Target, a response regulator receiver domain-containing protein: MLRKALIVDDEDDIGLMVSRILTKEGLQAEHVNRIAAAKDKVQDGEYQAYLLDLNLPDGTGFDLIPLIRAQSPNARVIVISAHDGVYEMERVAQEKVHTFIKKPFTKSQIIEAIQGLEVQ

Starting antibody Fv (chains H: and L:, each numbered sequentially; target residues carry no prefix): VH: QITLKESGPTLVKPTQTLTLTCTVSGFSITNALIHWIRQPPGKALEWLGVILNDWLISYNAAFMSRLTITKDNSKNQVVLTMNNMDPVDTATYYCARLPGPIVKEAYWGQGTLVTVSS VL: DIQMTQSPSSLSASVGDRVTITCKASQDIDYELAWYQQKPGKAPKLLIYDATSLQTGVPDRFSGSGYGTDFTFTISSLQPEDIATYFCQQLYSMPVTFGQGTKLEIK

Co-folded model of the target and the binder:
């Protein structure tokens, strides 16, 4: 059974790139481009990892984290964002985000972020 | 009782590497920002950098070429490494939690004076 | 980088006087300003966070006001134990920056 990941990023090129990296690492990757679509995926499925952009057309990716935690308290949340200001750093700490990856990113940063992710 | 305590050498020769350890008790650093700040004698505080984890570290641009901050969650410790020390780097070094947009508290270590001289 | 310009740099006042210190931010920092007291040889002590909120255990003769770029710290009735350097800190954005300090002395 493959590890599952949900990618939430409004830039389709980024979503495709991350999906290809994760698939090559043996994950089943799904991409959505807005919070509304992400909420449907969180309700309908269980993912071992969530890769979230913060600036989405319908709000902030941070708003997804409480919903993810309600469904899967120990889910791995990874943030990928162009912004790493103080608010983002403190919010990452508050929400217990596993990894913050600043855009632009490297393949190795994505691969390192999913290290040790358990099957199932 | 929350405490932060800086430990390491108090005398360093020019060009040597400084390593300071911040030992935290009373809360877990796993999901906490820990800052390093220094104060040259008689001068204003200078922010050096902050770490949340291995992937989320920010450095003051003035120091970033010779500064490394690392974290050991299992020991509840944060480590500052500063290369190529110079007499102008003589200062009291602090680790701290600082108030910001979300965090509304401050905890400072007592500080450790590091003197850089021949 | 956000510069914090503090004034005055030093101040001498009598016990019982009202003391006022200002910090001006080089750009809008909302309420994200803290005031510290630092005595010689000691770590800074937080007095006020979010510009106006008094930290637990701090006497109510200390207060802060302001929003945006102009901030004021006040001691309503100066006490002998208030001899210290006072400075502001912003953490609205990185790098963290501090005011240069106001050295307060008793006449």
């Amino acid at each position: 059974m493959l590890r599952k990941a949900l990618i939430v990023d409004d830039e389709d090129d980024i979503g495709l790139m991350v999906s290809r990296i994760l698939t090559k690492e043996g994950l089943q990757a799904e991409h959505v481009n807005r919070i509304a679509a992400a909420k449907d995926k969180v309700q309908d499925g269980e993912y071992q990892a969530y890769l979230l952009d913060l600036n989405l057309p319908d709000g902030t990716g941070f708003d997804l984290i409480p919903l993810i935690r309600a469904q899967s308290p120990n889910a791995r949340v990874i943030v990928i964002s162009a912004h790493d200001g103080v608010y983002e750093m403190e919010r990452v700490a508050q929400e217990k985000v596993h990894t913050f990856i600043k855009k632009p990113f490297t393949k190795s940063q994505i691969i390192e972020a999913i290290q040790g992710l358990e099957v199932q | 009782q929350i405490t932060l305590k800086e430990s390491g050498p108090t005398l360093v020769k020019p060009t040597q590497t400084l390593t300071l350890t911040c030992t935290v008790s009373g809360f877990s650093i796993t999901n906490a920002l820990i800052h390093w700040i220094r104060q040259p004698p008689g001068k204003a505080l200078e922010w050096l950098g902050v770490i949340l984890n291995d992937w989320l570290i920010s450095y003051n641009a003035a120091f970033m070429s010779r500064l490394t901050i690392t974290k050991d969650n299992s020991k509840n410790q944060v480590v500052l490494t500063m290369n190529n020390m110079d007499p102008v780097d003589t200062a009291t070094y602090y680790c701290a939690r600082l108030p910001g947009p979300i965090v509304k508290e401050a905890y400072w270590g007592q500080g450790t004076l590091v003197t850089v001289s021949s | 980088d956000i510069q914090m310009t503090q004034s005055p740099s030093s101040l001498s006042a009598s016990v019982g006087d009202r003391v006022t210190i200002t910090c001006k931010a080089s750009q809008d920092i909302d309420y994200e300003l803290a005031w510290y007291q630092q005595k010689p040889g000691k770590a800074p002590k937080l007095l006020i966070y979010d510009a106006t909120s008094l930290q637990t255990g701090v006497p109510d003769r200390f207060s802060g006001s302001g929003y945006g770029t102009d901030f004021t710290f006040t001691i309503s009735s100066l006490q002998p134990e208030d001899i210290a350097t006072y400075f502001c800190q912003q953490l609205y954005s990185m790098p963290v920056t501090f005011g240069q300090g106001t050295k307060l002395e008793i006449k």

All structures and outcomes here were predicted by computation, not measured.

Step 1 combined H:Gly100His and L:Met94Trp. The glycine had grazed Glu90, and the methionine had rested against Val86 and Met89. The variant was expected to be a much weaker binder than the starting design, which remained the baseline. It could not be placed reliably on the target, perhaps because the larger side chains crowded the helix.

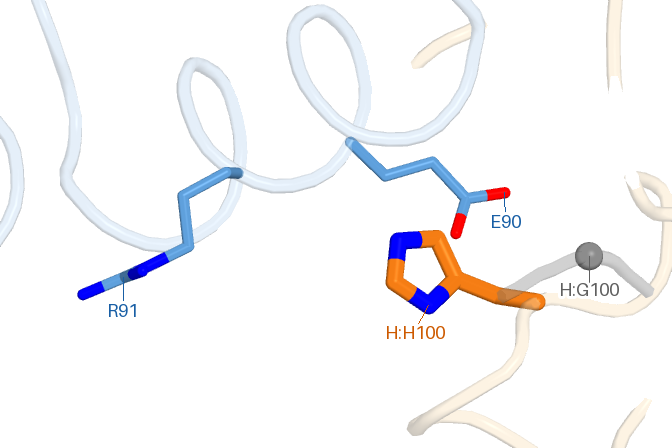
H:Gly100His laid onto the earlier pose, with the old residue gray, the new one orange, and target residues Glu90 and Arg91 blue. Here and below, any dashes link polar atoms that lie close in one sampled model; only those that persist from model to model count as bonds in the text.

Step 2 made H:Leu33Tyr, H:Leu52Met and L:Tyr92Met. H:Leu33 had contacted Met89 and Glu90, H:Leu52 had covered Val92 and Ala93, and L:Tyr92 had brushed Val86. A much weaker binder was expected. No dependable pose emerged, leaving no contacts to explain the loss.

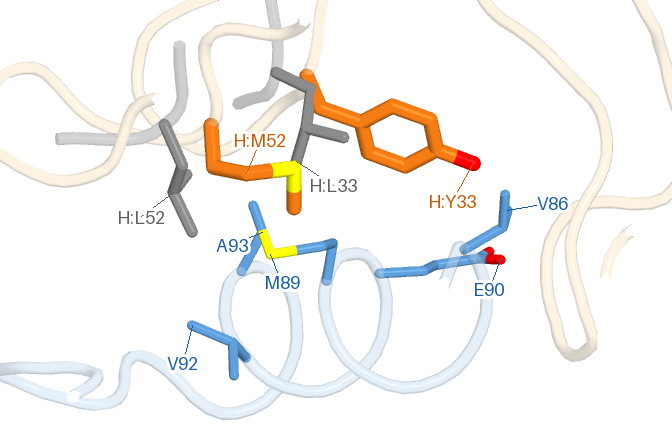
H:Leu33Tyr and H:Leu52Met near Met89, Glu90, Val92 and Ala93.

Step 3 tried H:Trp55Gln, H:Gly100Asn and L:Leu91Trp. The tryptophan had lain against His98, Thr99 and Glu112, the glycine lightly against Glu90, and the leucine against Val86. This design was expected to be a weaker binder. H:Asn100 hydrogen-bonded to Glu90 and L:Trp91 made a backbone bond with Val86, but H:Gln55 scarcely reached His98 and Thr99. Lost packing may have outweighed the new bonds.

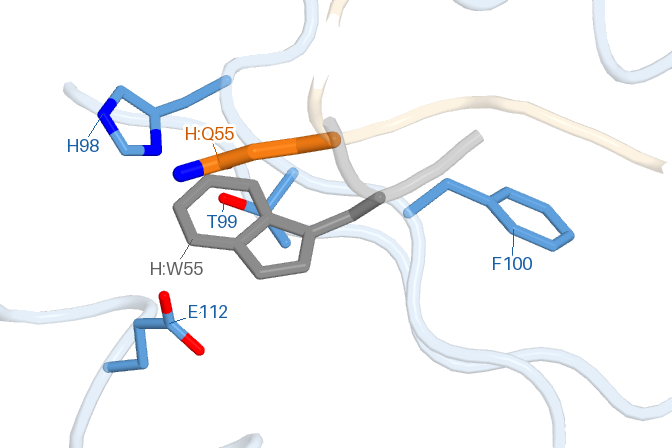
H:Trp55Gln beside His98, Thr99 and Glu112.

Step 4 introduced H:Gly100Pro and L:Tyr92Phe, where the old residues had only skimmed Glu90 and Val86, respectively. Expected binding was about unchanged. The proline met Val86 and Glu90, while the phenylalanine touched His83 and made a backbone bond with Gly85. Neither was kept.

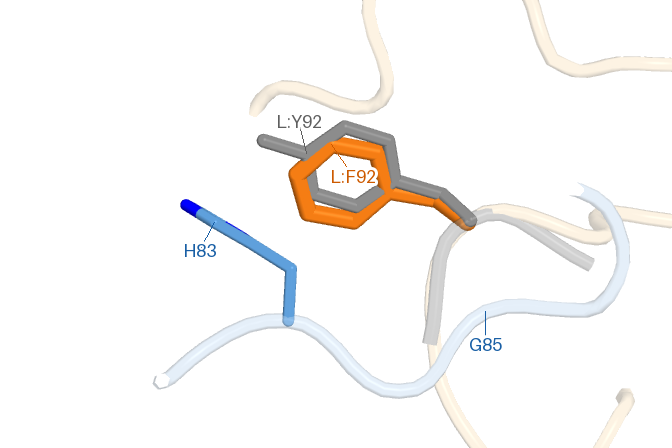
L:Tyr92Phe near His83 and Gly85, with the old binder laid onto the new pose.

Step 5 paired H:Pro101Val with L:Leu91Asp. Both old residues had touched Val86, and the proline also Tyr87. The pair was expected to give a much weaker binder. Its pose was uncertain, but placing a charge beside hydrophobic Val86 was a plausible cost.

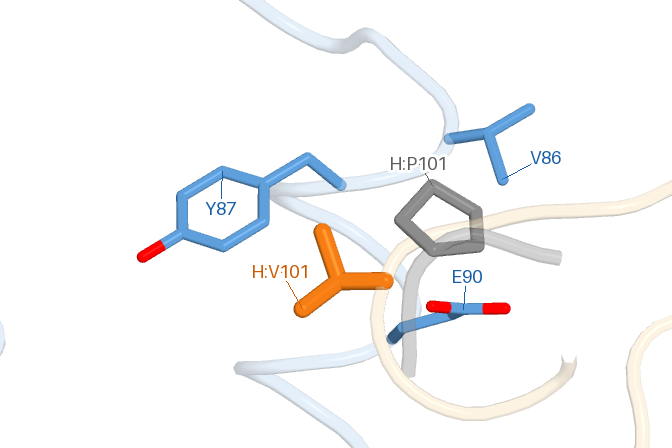
H:Pro101Val with Val86, Tyr87 and Glu90.

Step 6, H:Leu56Ile, altered a residue lying against Met89 and Phe100. The result was expected to be a stronger binder and became the baseline. Isoleucine contacted Thr99 instead, and L:Met94 gained a backbone hydrogen bond to Asp84. The different branching may have let both chains settle more favorably.

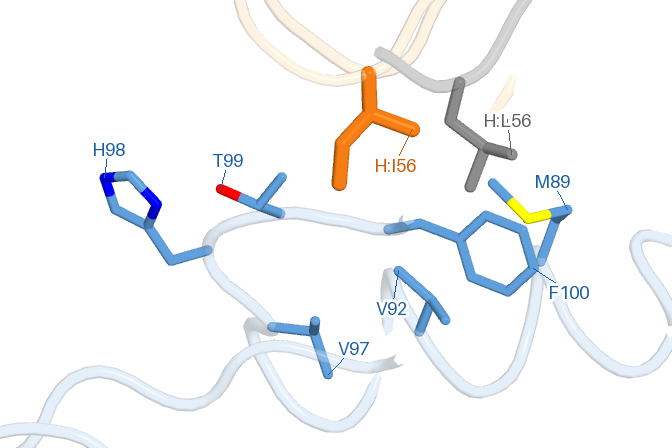
H:Leu56Ile among Met89, Thr99 and Phe100.

Step 7 tested H:His35Tyr at a position just within reach of Val86. It was expected to be neither a stronger nor a weaker binder, and was dropped. Tyrosine touched Val86 just as lightly, so its extra size apparently added little.

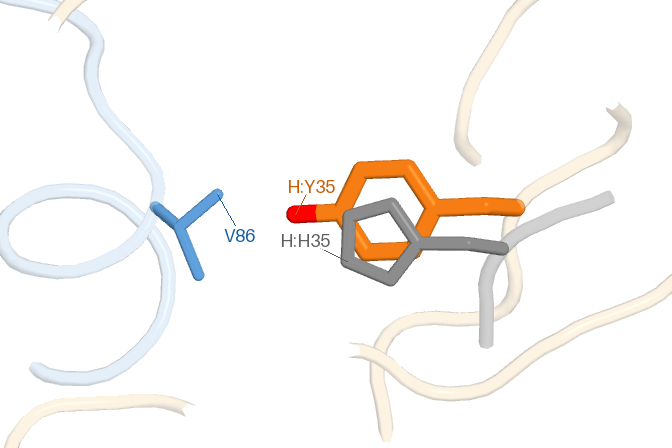
H:His35Tyr next to Val86.

Step 8 combined H:Trp55Asn and H:Ser58Arg. The tryptophan had leaned on His98, while the serine had no lasting contact. A comparable binder was expected, and the baseline stood. H:Asn55 hydrogen-bonded to the His98 backbone, and H:Arg58 formed a salt bridge with Asp84 and bonded to the Phe100 backbone. L:Met94 lost its hold on Asp84, possibly offsetting these gains.

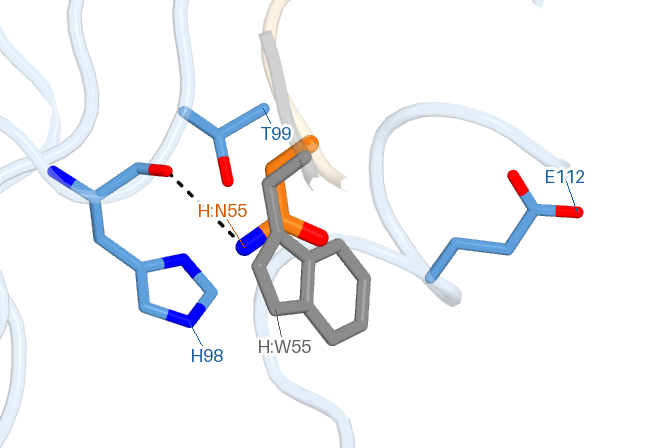
H:Trp55Asn beside His98, Thr99 and Glu112.

Step 9 made H:Ile56Asn and H:Val103Ile. The isoleucine had touched Thr99, and the valine had no consistent partner. Expected to be a stronger binder, this variant became the baseline. H:Asn56 hydrogen-bonded to the backbone of His98 and Phe100, while L:Tyr92 and L:Met94 gained backbone bonds with His83 and Asp84. H:Ile103 still lacked a partner, so the amide's match to exposed backbone was the likelier cause, though it was not tested alone.

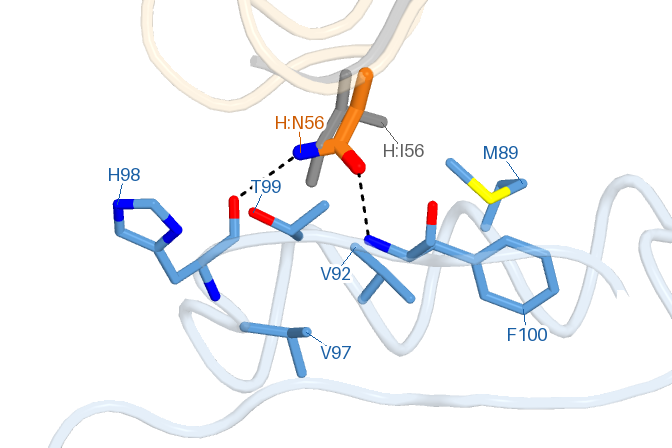
H:Ile56Asn along His98, Thr99 and Phe100.

Step 10, H:Leu33Gln, replaced a side chain nestled against Met89 and Glu90. The change was expected to make a much weaker binder. Glutamine kept Met89 and bonded to the Val86 backbone, but the salt bridge from H:Arg97 to Glu90 and the backbone bond from L:Met94 to Asp84 disappeared. A polar amide probably suited this site less well than leucine.

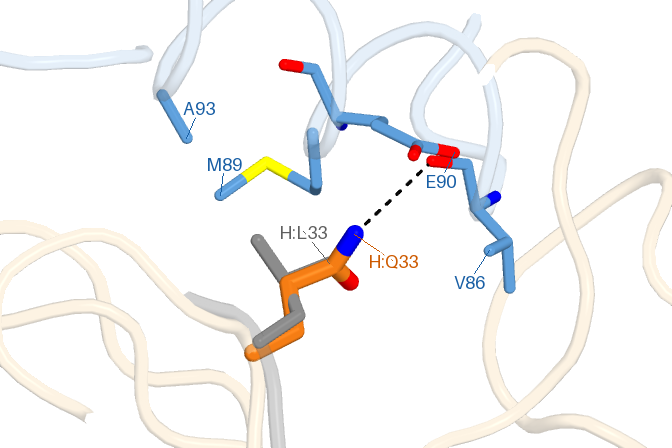
H:Leu33Gln with Val86, Met89 and Glu90.

Step 11 tried H:Asn56Gly and L:Val96Asp. The asparagine had bonded to His98 and Phe100, and the valine had grazed Val86. A much weaker binder was again expected. The pose moved, glycine only brushed Met89, and L:Glu32 and L:Asp50 lost Tyr87. Removing the amide and putting a charge near Val86 could each have contributed.

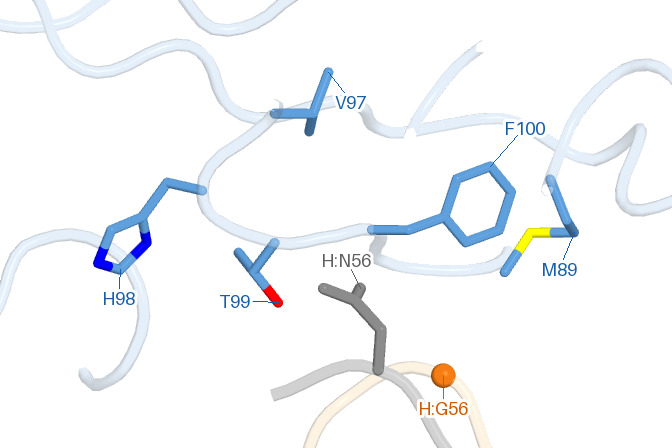
H:Asn56Gly near Met89, His98 and Phe100.

Step 12 introduced H:Leu52Val and H:Ile102His. The leucine had sat on Ala93, and the isoleucine had just reached Gln94. This was expected to be a weaker binder. Valine contacted Met89 and Ala93, and histidine met Tyr87, but L:Tyr92 let go of His83, suggesting an indirect cost.

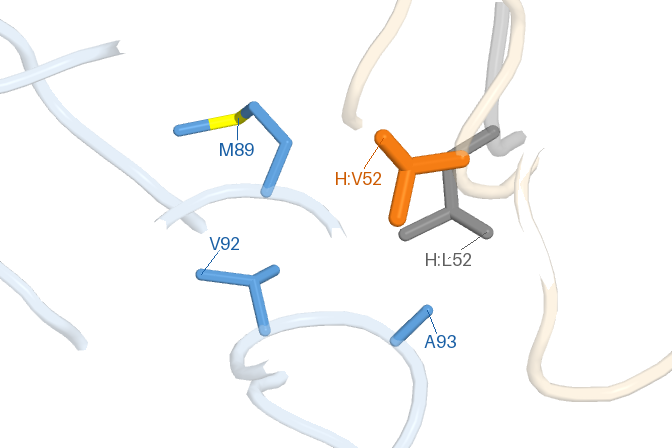
H:Leu52Val against Met89, Val92 and Ala93.

Step 13 combined H:His35Tyr, L:Leu91Lys and L:Tyr92Arg. The histidine had skimmed Val86, while the leucine and tyrosine had held Val86 and His83, respectively, through packing and backbone bonds. The expectation was a weaker binder. Lysine kept Val86 and bonded to Tyr87, but arginine traded His83 for Gly85, and L:Met94 lost Met89 and its Asp84 backbone bond. The added charges may have unsettled this light-chain loop.

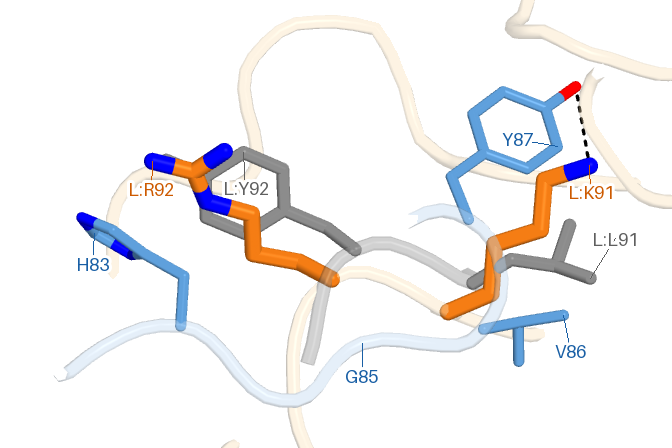
L:Leu91Lys and L:Tyr92Arg with His83, Gly85, Val86 and Tyr87.

Step 14 paired H:Trp55Asn with H:Pro101Ala. The tryptophan had touched His98, and the proline Tyr87, Glu90 and Arg91. Binding was expected to stay about level, so neither was retained. Asparagine kept His98, and the backbone from H:Ala101 to H:Ile103 bonded to Glu90, perhaps only compensating for the lost H:Arg97 salt bridge.

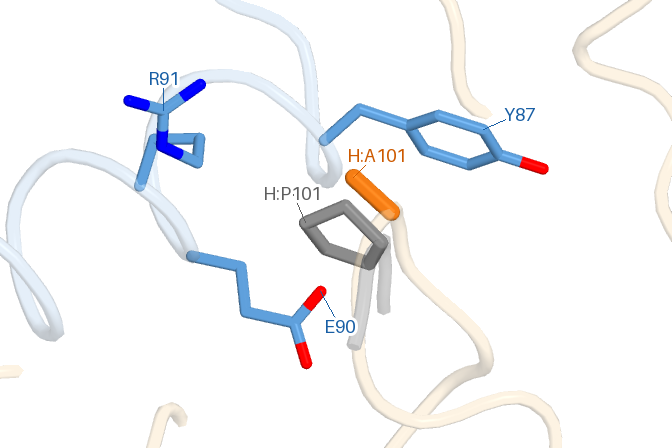
H:Pro101Ala beside Tyr87, Glu90 and Arg91.

Step 15 tested L:Met94Phe. Methionine had contacted Asp84, Val86 and Met89, with a backbone bond to Asp84. The variant was expected to be a weaker binder. Phenylalanine kept Val86 and Met89 but lost Asp84, and the binder moved, breaking the bonds from H:Asn56. A rigid ring probably fitted less easily than flexible methionine, consistent with step 1.

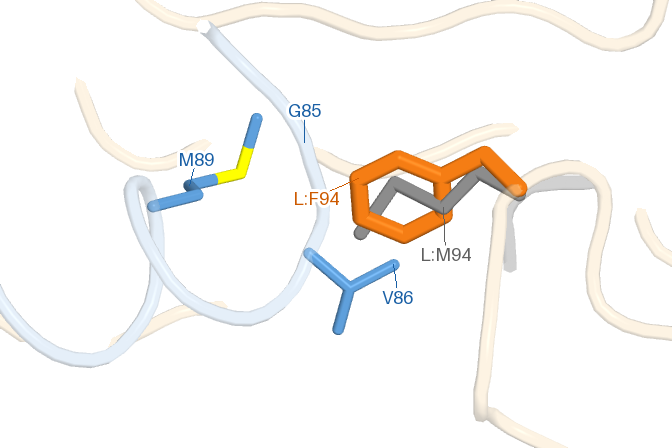
L:Met94Phe near Gly85, Val86 and Met89, with the old binder laid onto the new pose.

Step 16 made H:Asp54Pro, H:Ser58Arg and H:Pro101Ala. Of the old residues, only the proline had steady contacts, with Tyr87, Glu90 and Arg91. Together they were expected to give a stronger binder, and all entered the baseline. H:Arg58 formed a salt bridge with Asp84, touched Met89 and bonded to the Phe100 backbone. Glu90 lost H:Arg97 but gained backbone bonds from H:Ala101 and H:Ile102. H:Pro54 stayed off the target and may have stiffened its loop. The arginine and alanine had each brought no net gain alongside H:Trp55Asn, so no single change could take the credit.

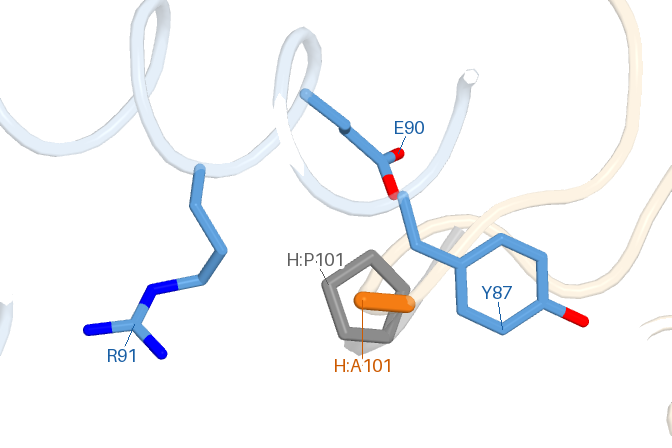
H:Pro101Ala with Tyr87, Glu90 and Arg91.

Step 17, H:Arg58Tyr, exchanged the residue spanning Asp84, Met89 and Phe100. It was expected to be a much weaker binder. Tyrosine preserved the Met89 contact and the Phe100 bond but lost Asp84, pointing to the salt bridge as the important difference.

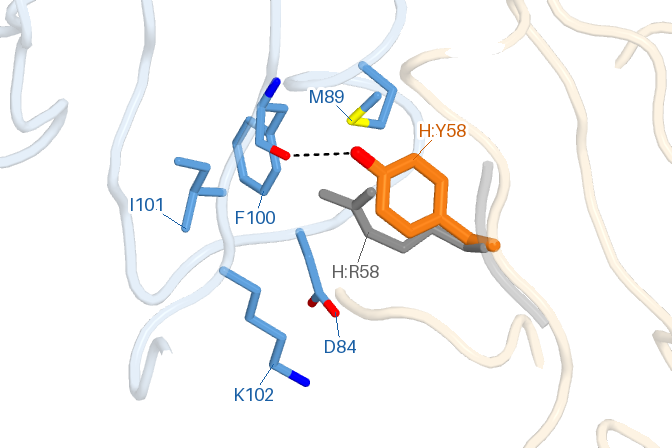
H:Arg58Tyr among Asp84, Met89 and Phe100.

The best design came from step 16 and was expected to be a much stronger binder than the start. It carried H:Asp54Pro, H:Leu56Asn, H:Ser58Arg, H:Pro101Ala and H:Val103Ile: VH: QITLKESGPTLVKPTQTLTLTCTVSGFSITNALIHWIRQPPGKALEWLGVILNPWNIRYNAAFMSRLTITKDNSKNQVVLTMNNMDPVDTATYYCARLPGAIIKEAYWGQGTLVTVSS VL: DIQMTQSPSSLSASVGDRVTITCKASQDIDYELAWYQQKPGKAPKLLIYDATSLQTGVPDRFSGSGYGTDFTFTISSLQPEDIATYFCQQLYSMPVTFGQGTKLEIK

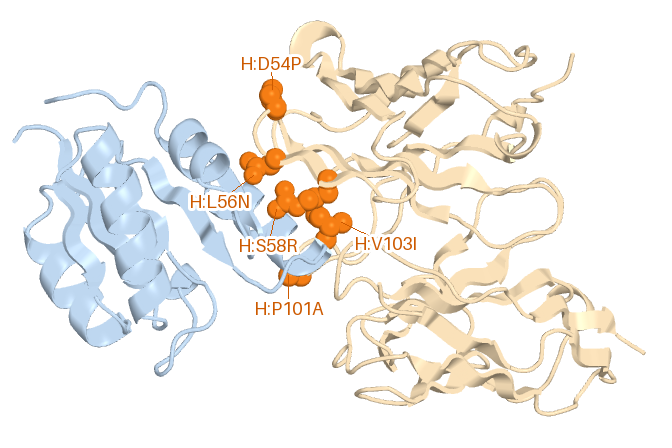
The final complex, with the target pale blue, the binder pale orange and the changed side chains as orange spheres.

Overall, the predictions favored nonaromatic, hydrophobic side chains against the target helix around Val86, Met89 and Ala93, supplied by H:Leu33, H:Leu52, L:Leu91 and L:Met94. Beside that patch they favored specific polar partners: an amide at H:56 for the His98 and Phe100 backbone, and arginine at H:58 for Asp84. The binder's backbone mattered too, holding Glu90 from H:101 to H:103, with a small alanine at H:101, and holding His83, Asp84 and Val86 from the light chain. The clearest things to avoid were glutamine at H:33, an aromatic ring at L:94, and trading the H:58 arginine for tyrosine. Charges near Val86, at L:91 or L:96, also looked unfavorable, although they were only tried alongside other changes.